Mutations in a minibinder against a bacterial ureidoglycine aminohydrolase cupin protein

The binder covered a stretch of β-sheet and its neighbouring loops on the target, a bacterial (S)-ureidoglycine aminohydrolase cupin domain-containing protein. This surface combined a patch of valine, tyrosine and asparagine side chains with exposed loop backbone and many acidic groups. All structures and binding outcomes here were computed predictions, not measurements.

Target sequence: MPVPPVVSFQDPLPDAESYRPDAAKVLAGDPVQQVANVFSSADGRFNCGVWSGEPGKWRVSFSENEFCRLLEGVLIVTADDGPARTFRAGDAFVMPAGFEGTWEVVERATKLYAVYE

Starting minibinder, 94 residues: SEERREYRRRVEEALERMEEALDRYLERLRERGIDYDVELEVEILSEHRIRRLAIVYAEEEDPDGYYILTINLYYKLDQQRLFVNINEERYRRD

At the start, the binder's fourth strand lay against the target sheet, its first helix faced target Asp15, Glu17 and Asp22, and its second and third strands reached the loops around target Gly44 and Glu64. Each variant was made from, and compared with, the best design so far, called the incumbent.

E12R/E13R/R28E, all in the first helix, was predicted to be neutral, and the starting design stayed. Binder Arg13 removed a like-charge pairing with target Asp22 but only grazed it, while Glu28 gave up a salt bridge to target Asp15. Position 12 made no lasting contact either way. A gain and a loss may have cancelled, or neither mattered much.

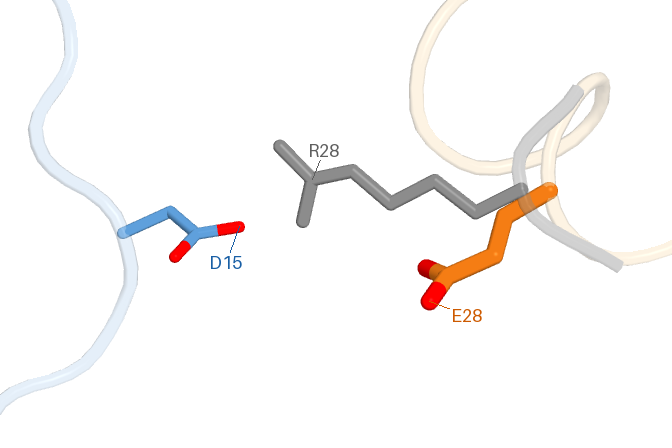
R28E near target Asp15, with the old side chain gray, the new one orange and the target blue. Here and below, any dashes link polar atoms that lie close in one sampled model; the text follows the consensus of the predictions, so the two can differ.

E13R/Y25R/F83L scored far above the starting design and became the incumbent. In the helix, binder Arg25 turned a hydrogen bond to target Glu17 into a salt bridge, and Arg13 again replaced the acid beside target Asp22. On the fourth strand, Leu83 still lay against target Val35, Asn37 and Asn47 but no longer reached Tyr113. Better charge matching was a plausible cause, although no mutation was tested alone.

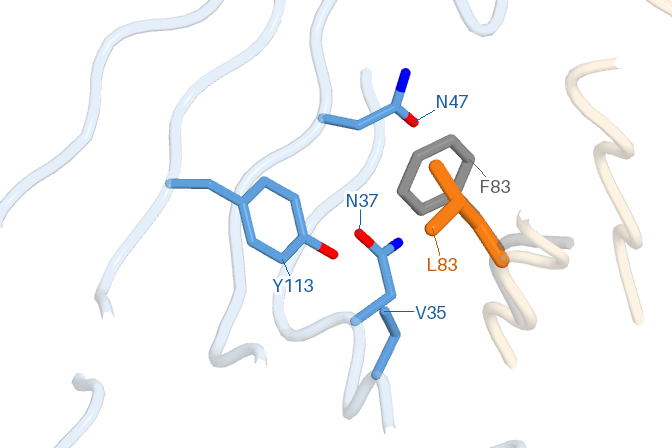
F83L with target Val35, Asn37, Asn47 and Tyr113.

Predicted affinity rose with Q80F/L82N, and both fourth-strand mutations were carried forward. Binder Gln80 had touched target Asp22 and hydrogen-bonded to its backbone, whereas Phe80 spread across Tyr19, Pro21 and Asp22. Binder Leu82 had rested on target Glu17, while Asn82 only brushed Glu17 and Val35. An aromatic ring suits tyrosine and proline neighbours, but either mutation could have supplied the gain.

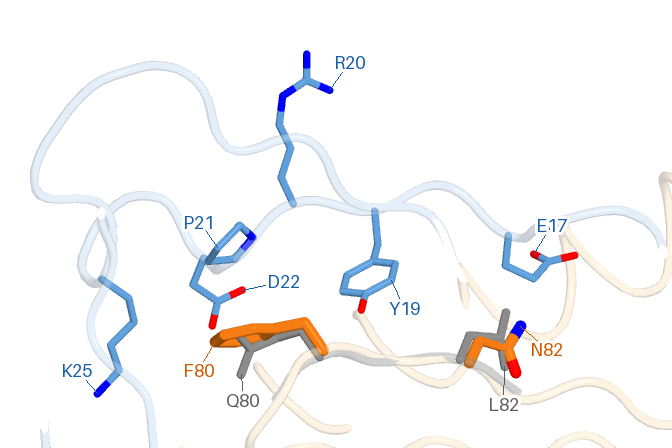
Q80F/L82N with target Glu17, Tyr19, Pro21 and Asp22.

R25H/N85Y was predicted to weaken binding greatly and was dropped. In the incumbent, binder Arg25 paired with target Glu17, and Asn85 on the fourth strand sat against target Ser40. The variant could not be placed reliably, so its contacts were unknown. A shorter, mostly neutral histidine would probably lose the salt bridge, and tyrosine may have been too bulky beside the serine.

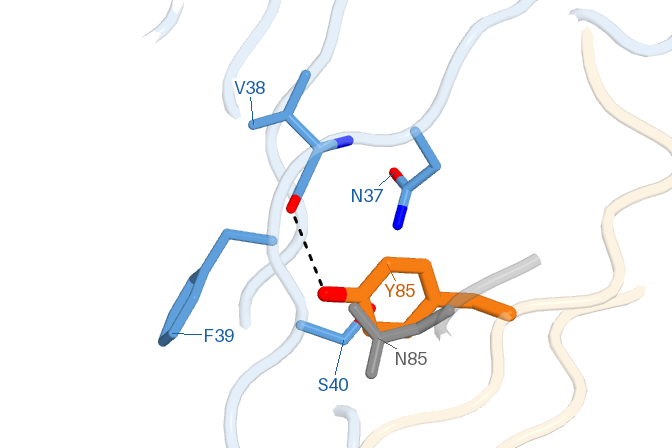
N85Y with target Asn37, Val38, Phe39 and Ser40.

L45E/H48N/R90E scored far below the incumbent and had no dependable binding geometry. Binder His48, in a loop, had leaned on target Ser63, while Leu45 and Arg90, in the first and fourth strands, had no persistent target contact. The added glutamates may have disturbed the binder's own sheet or made it too negative for this acidic surface.

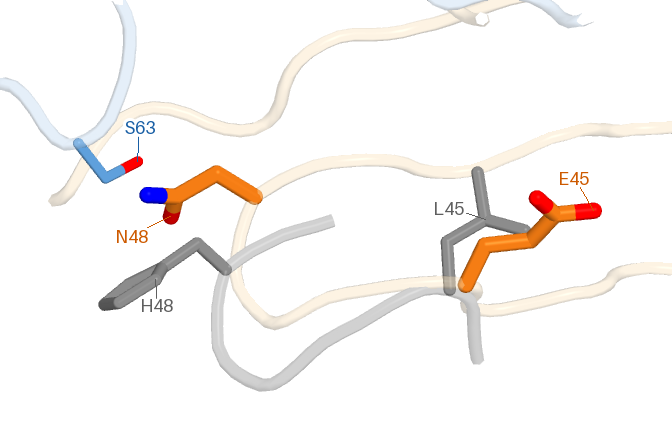
H48N and L45E overlaid on the incumbent's pose, with target Ser63.

R10P/N82Y was expected to hurt badly. Binder Arg10 had only skimmed target Asp22, as Asn82 had Glu17 and Val35, so these contacts hardly explained why the variant's placement became uncertain. Proline lacks the backbone amide hydrogen that a helix needs and may have disrupted the first helix, while tyrosine may have crowded the interface.

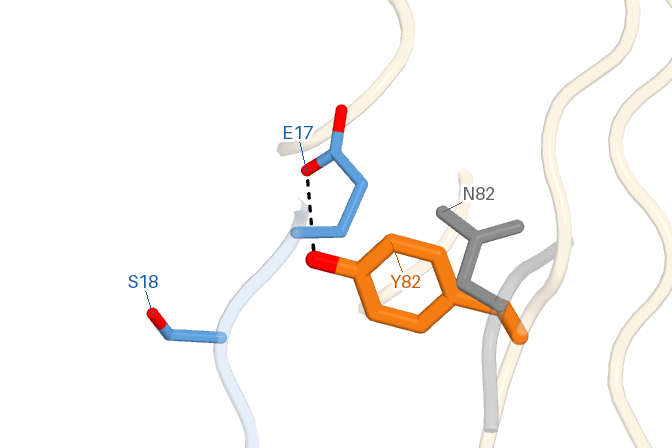
N82Y with target Glu17 and Ser18.

With R28K/D62N/N72R, predicted affinity fell steeply, and no trustworthy complex emerged. Binder Arg28 had formed a salt bridge with target Asp15, which lysine could in principle preserve. Neither Asp62, in a binder loop, nor Asn72, in the third strand, had steadily touched the target. The known contacts left this result unexplained.

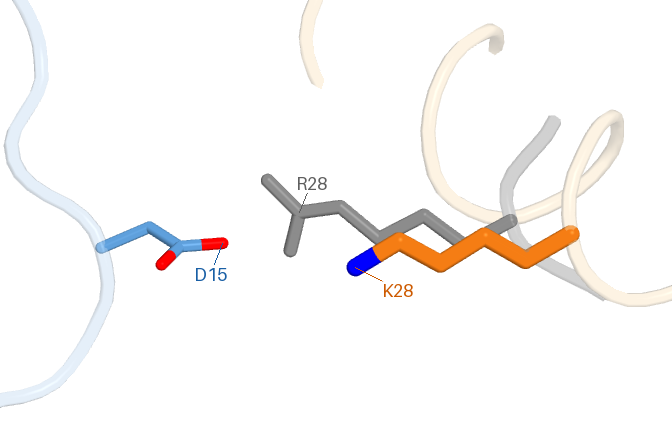
R28K overlaid on the incumbent's pose, with target Asp15.

The fourth-strand variant F80I/V84L/N85M was predicted to be strongly deleterious. Binder Phe80 had covered target Tyr19, Pro21 and Asp22, Val84 had met Glu17, and Asn85 had met Ser40. The new side chains could not be located with confidence. All were hydrophobic, which suggested that nonpolar character could not substitute for the shape or polarity this strand needed.

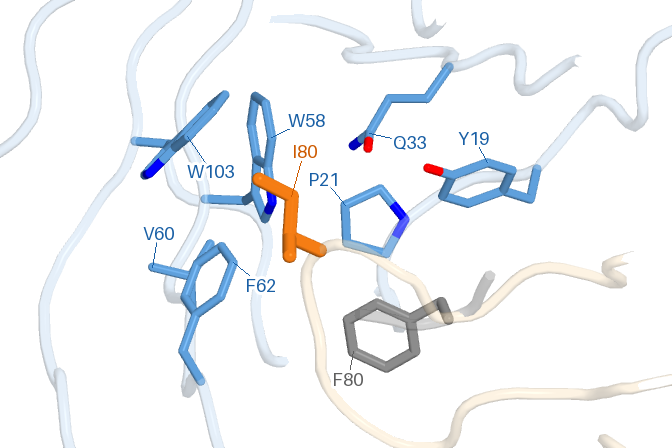
F80I overlaid on the incumbent's pose, with target residues including Tyr19, Pro21 and Phe62.

A21H/F80H scored far below the incumbent, with its position on the target unresolved. Binder Ala21, in the first helix, had lightly touched target Glu17, and a ring there may have lacked room. Histidine at binder position 80 would also offer target Tyr19 and Pro21 a more polar partner than phenylalanine had.

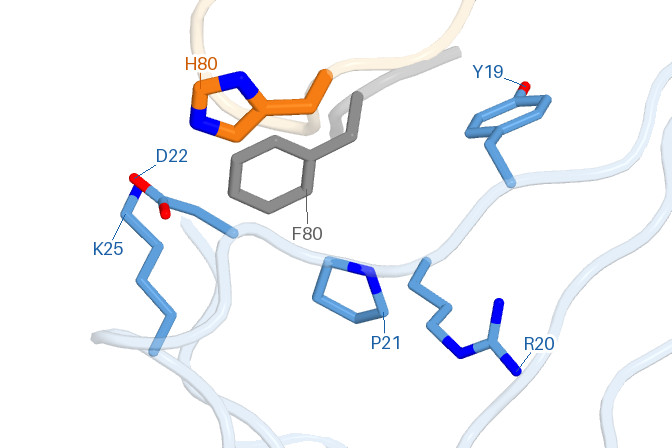
F80H with target Tyr19, Pro21 and Asp22.

A large drop in predicted affinity followed R13G/D78N/Q79I. In the incumbent, binder Arg13 had settled into a salt bridge with target Asp22. In the binder loop before the fourth strand, Asp78 touched target Ser61 and hydrogen-bonded to Ser63, while Gln79 bonded to the Ser61 backbone and lay against Phe62. The variant had no well-defined placement. Glycine cannot form a salt bridge and tends to loosen helices, and isoleucine has no polar group, so several losses may have added up.

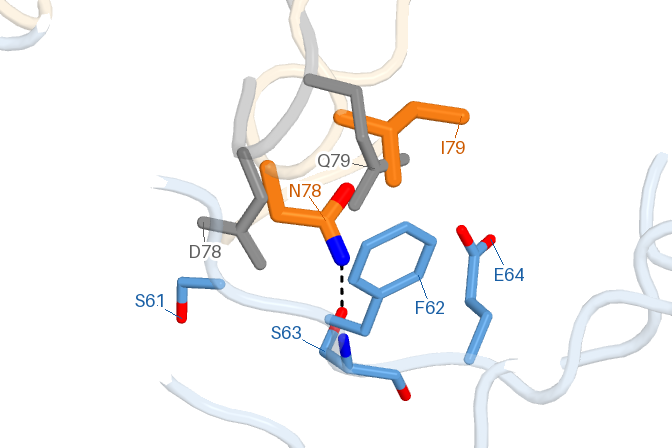
Q79I and D78N with target Ser61, Phe62, Ser63 and Glu64.

F80Q/R90E was predicted to weaken binding severely and left the arrangement of the complex in doubt. It removed the binder ring that had covered target Tyr19 and Pro21, although glutamine there had been compatible with a defined interface in earlier designs. Binder Arg90 had no stable target contact, but its charge reversal had now appeared in two heavy losses, making it a suspect without isolating it.

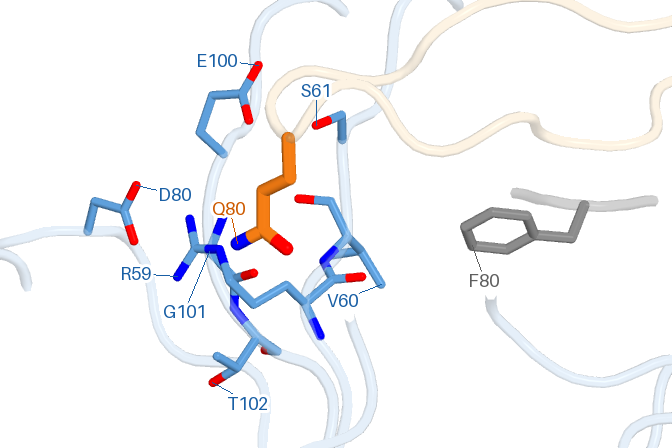
F80Q overlaid on the incumbent's pose, with target residues including Arg59, Val60 and Ser61.

R17E/L83F scored below the incumbent and was set aside. Binder Phe83 regained target Tyr113, while Glu17 in the binder's helix lost the arginine's faint contacts with target Arg20 and Asp22. Elsewhere, binder Arg13 gained a hydrogen bond to the target Arg20 backbone, but binder Glu6 and Arg10 came near like charges on target Asp22 and Lys25. Binder Asp78 also slipped off target Ser61, and Phe80 off Pro21. These shifts may have outweighed the added packing.

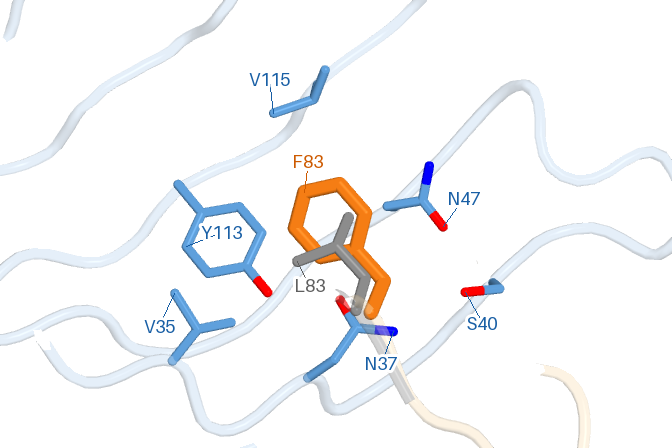
L83F with target Val35, Asn37, Asn47, Tyr113 and Val115.

H48N/F80G/L83F was predicted to strengthen binding and became the incumbent. Binder Asn48 exchanged the histidine's contact with target Ser63 for a hydrogen bond to Glu117. Its neighbour Arg49 gained contact with target Gly44 and the Asp43 backbone, though it also approached the like-charged Arg45. Binder Phe83 again reached target Tyr113, whereas Gly80 scarcely met Tyr19 and Arg81 lost its hydrogen bond to that tyrosine. The ring at position 80 was therefore dispensable in this setting. H48N and L83F had each appeared in a losing variant, so their companions probably mattered.

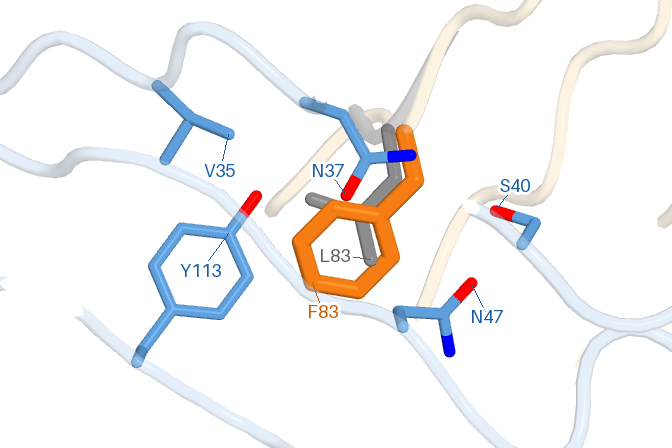
L83F with target Val35, Asn37, Ser40, Asn47 and Tyr113.

R28Y/Q79Y/F83S was expected to hurt greatly, and no reliable set of contacts could be assigned to it. Binder Arg28 had paired with target Asp15, Gln79 had rested on Phe62, and Phe83 had covered the patch around Val35 and Tyr113. A small, polar serine would probably leave that patch bare, though either new tyrosine could have contributed.

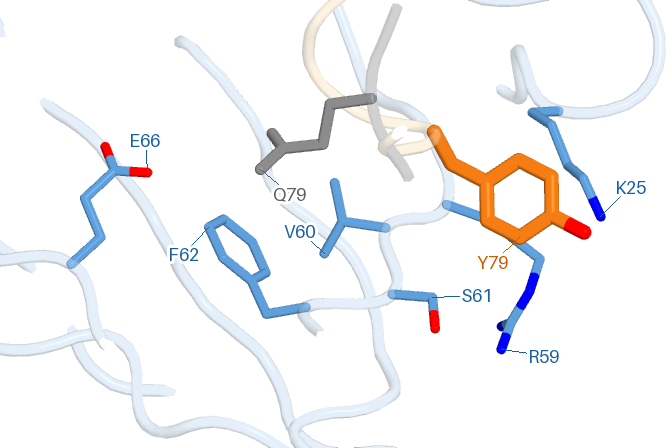
Q79Y with target residues including Ser61, Phe62 and Glu66.

R28K/V42P/N87Q scored about level with the incumbent, which was retained. Binder Lys28 kept the salt bridge to target Asp15, and strand positions 42 and 87 had no lasting target contact before or after. Binder Asn48 lost its hydrogen bond to target Glu117, and Arg49 and Tyr74 lost some packing, at no evident net cost. This tolerance of lysine suggested that the earlier loss with R28K owed more to D62N or N72R.

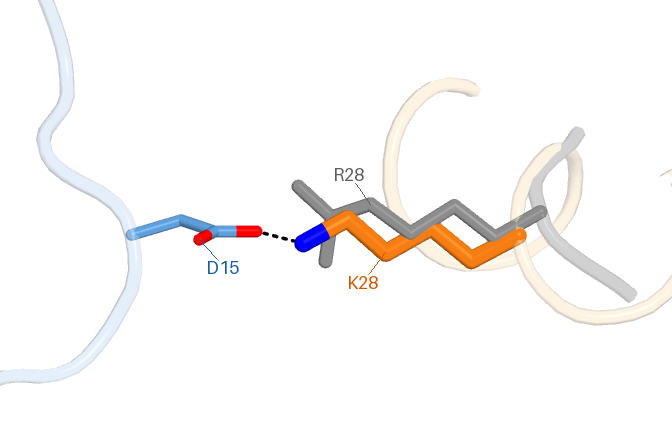
R28K with target Asp15.

Y74Q/V84M was predicted to be highly deleterious. On the third strand, binder Tyr74 had lain across target Ser40, Asp43 and Gly44 and hydrogen-bonded to the Ala42 backbone. Gln74 bonded to target Asn47 and the Gly44 backbone but packed only against Gly44. Binder Met84 made just glancing contact with target Glu17 and Asn37, where valine had sat against Glu17. New polar contacts from binder Ser46 and Arg49 apparently could not offset the lost packing.

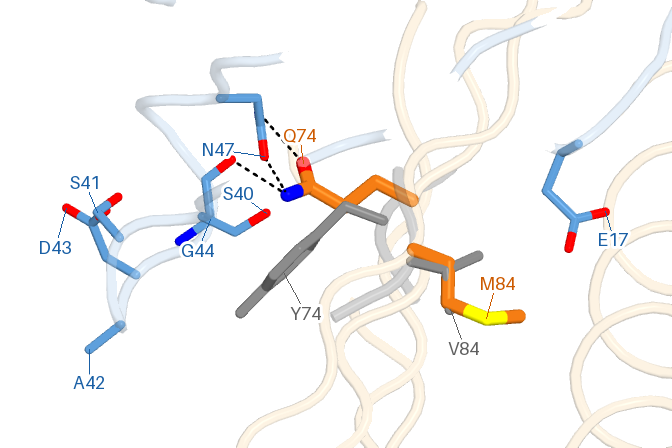
Y74Q/V84M with target Glu17, Ser40, Ala42, Asp43, Gly44 and Asn47.

The best design overall carried E13R/Y25R/H48N/Q80G/L82N relative to the start, with position 83 back at phenylalanine. It scored far above the starting design, and its interface was predicted with confidence.

Final sequence: SEERREYRRRVERALERMEEALDRRLERLRERGIDYDVELEVEILSENRIRRLAIVYAEEEDPDGYYILTINLYYKLDQGRNFVNINEERYRRD

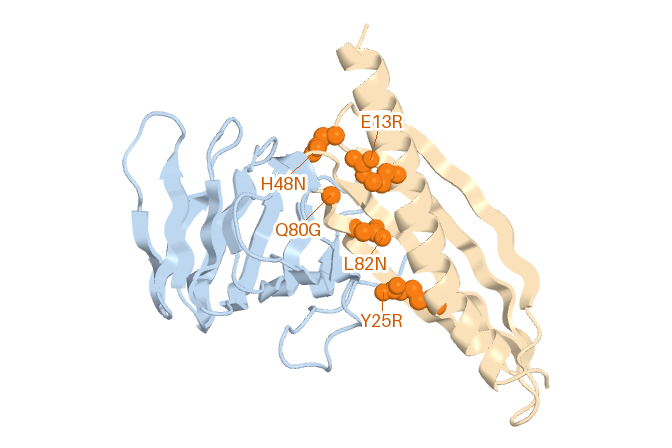
The final complex, with the target pale blue, the binder pale orange and side chains that differ from the start as orange spheres.

Overall, the predictions favored a binder that met this target's acids with positive side chains. On the first helix, Arg13 paired with target Asp22, Arg24 and Arg25 with Glu17, and Arg28 with Asp15, although that last bridge seemed expendable. From the binder's sheet, Arg49, Lys76 and Arg81 reached target Glu117, Glu64 and Glu66. Polar binder loop residues Asn48, Asp78 and Gln79 met target Glu117, Ser63 and Phe62.

For packing, the predictions favored a sizeable hydrophobic residue at binder position 83, phenylalanine or leucine, over target Val35, Asn37 and Asn47. The better designs also kept Tyr74 along the target loop around Gly44, compact Val84 against target Glu17, and Asn85 beside target Ser40. Binder position 80 depended on context, accepting both phenylalanine and glycine. The changes to avoid, all inferred from combined mutations, were added glutamates at binder positions 17, 45 and 90, proline or glycine within the first helix, bulkier residues at 84 and 85, and smaller polar replacements for Tyr74 or Phe83.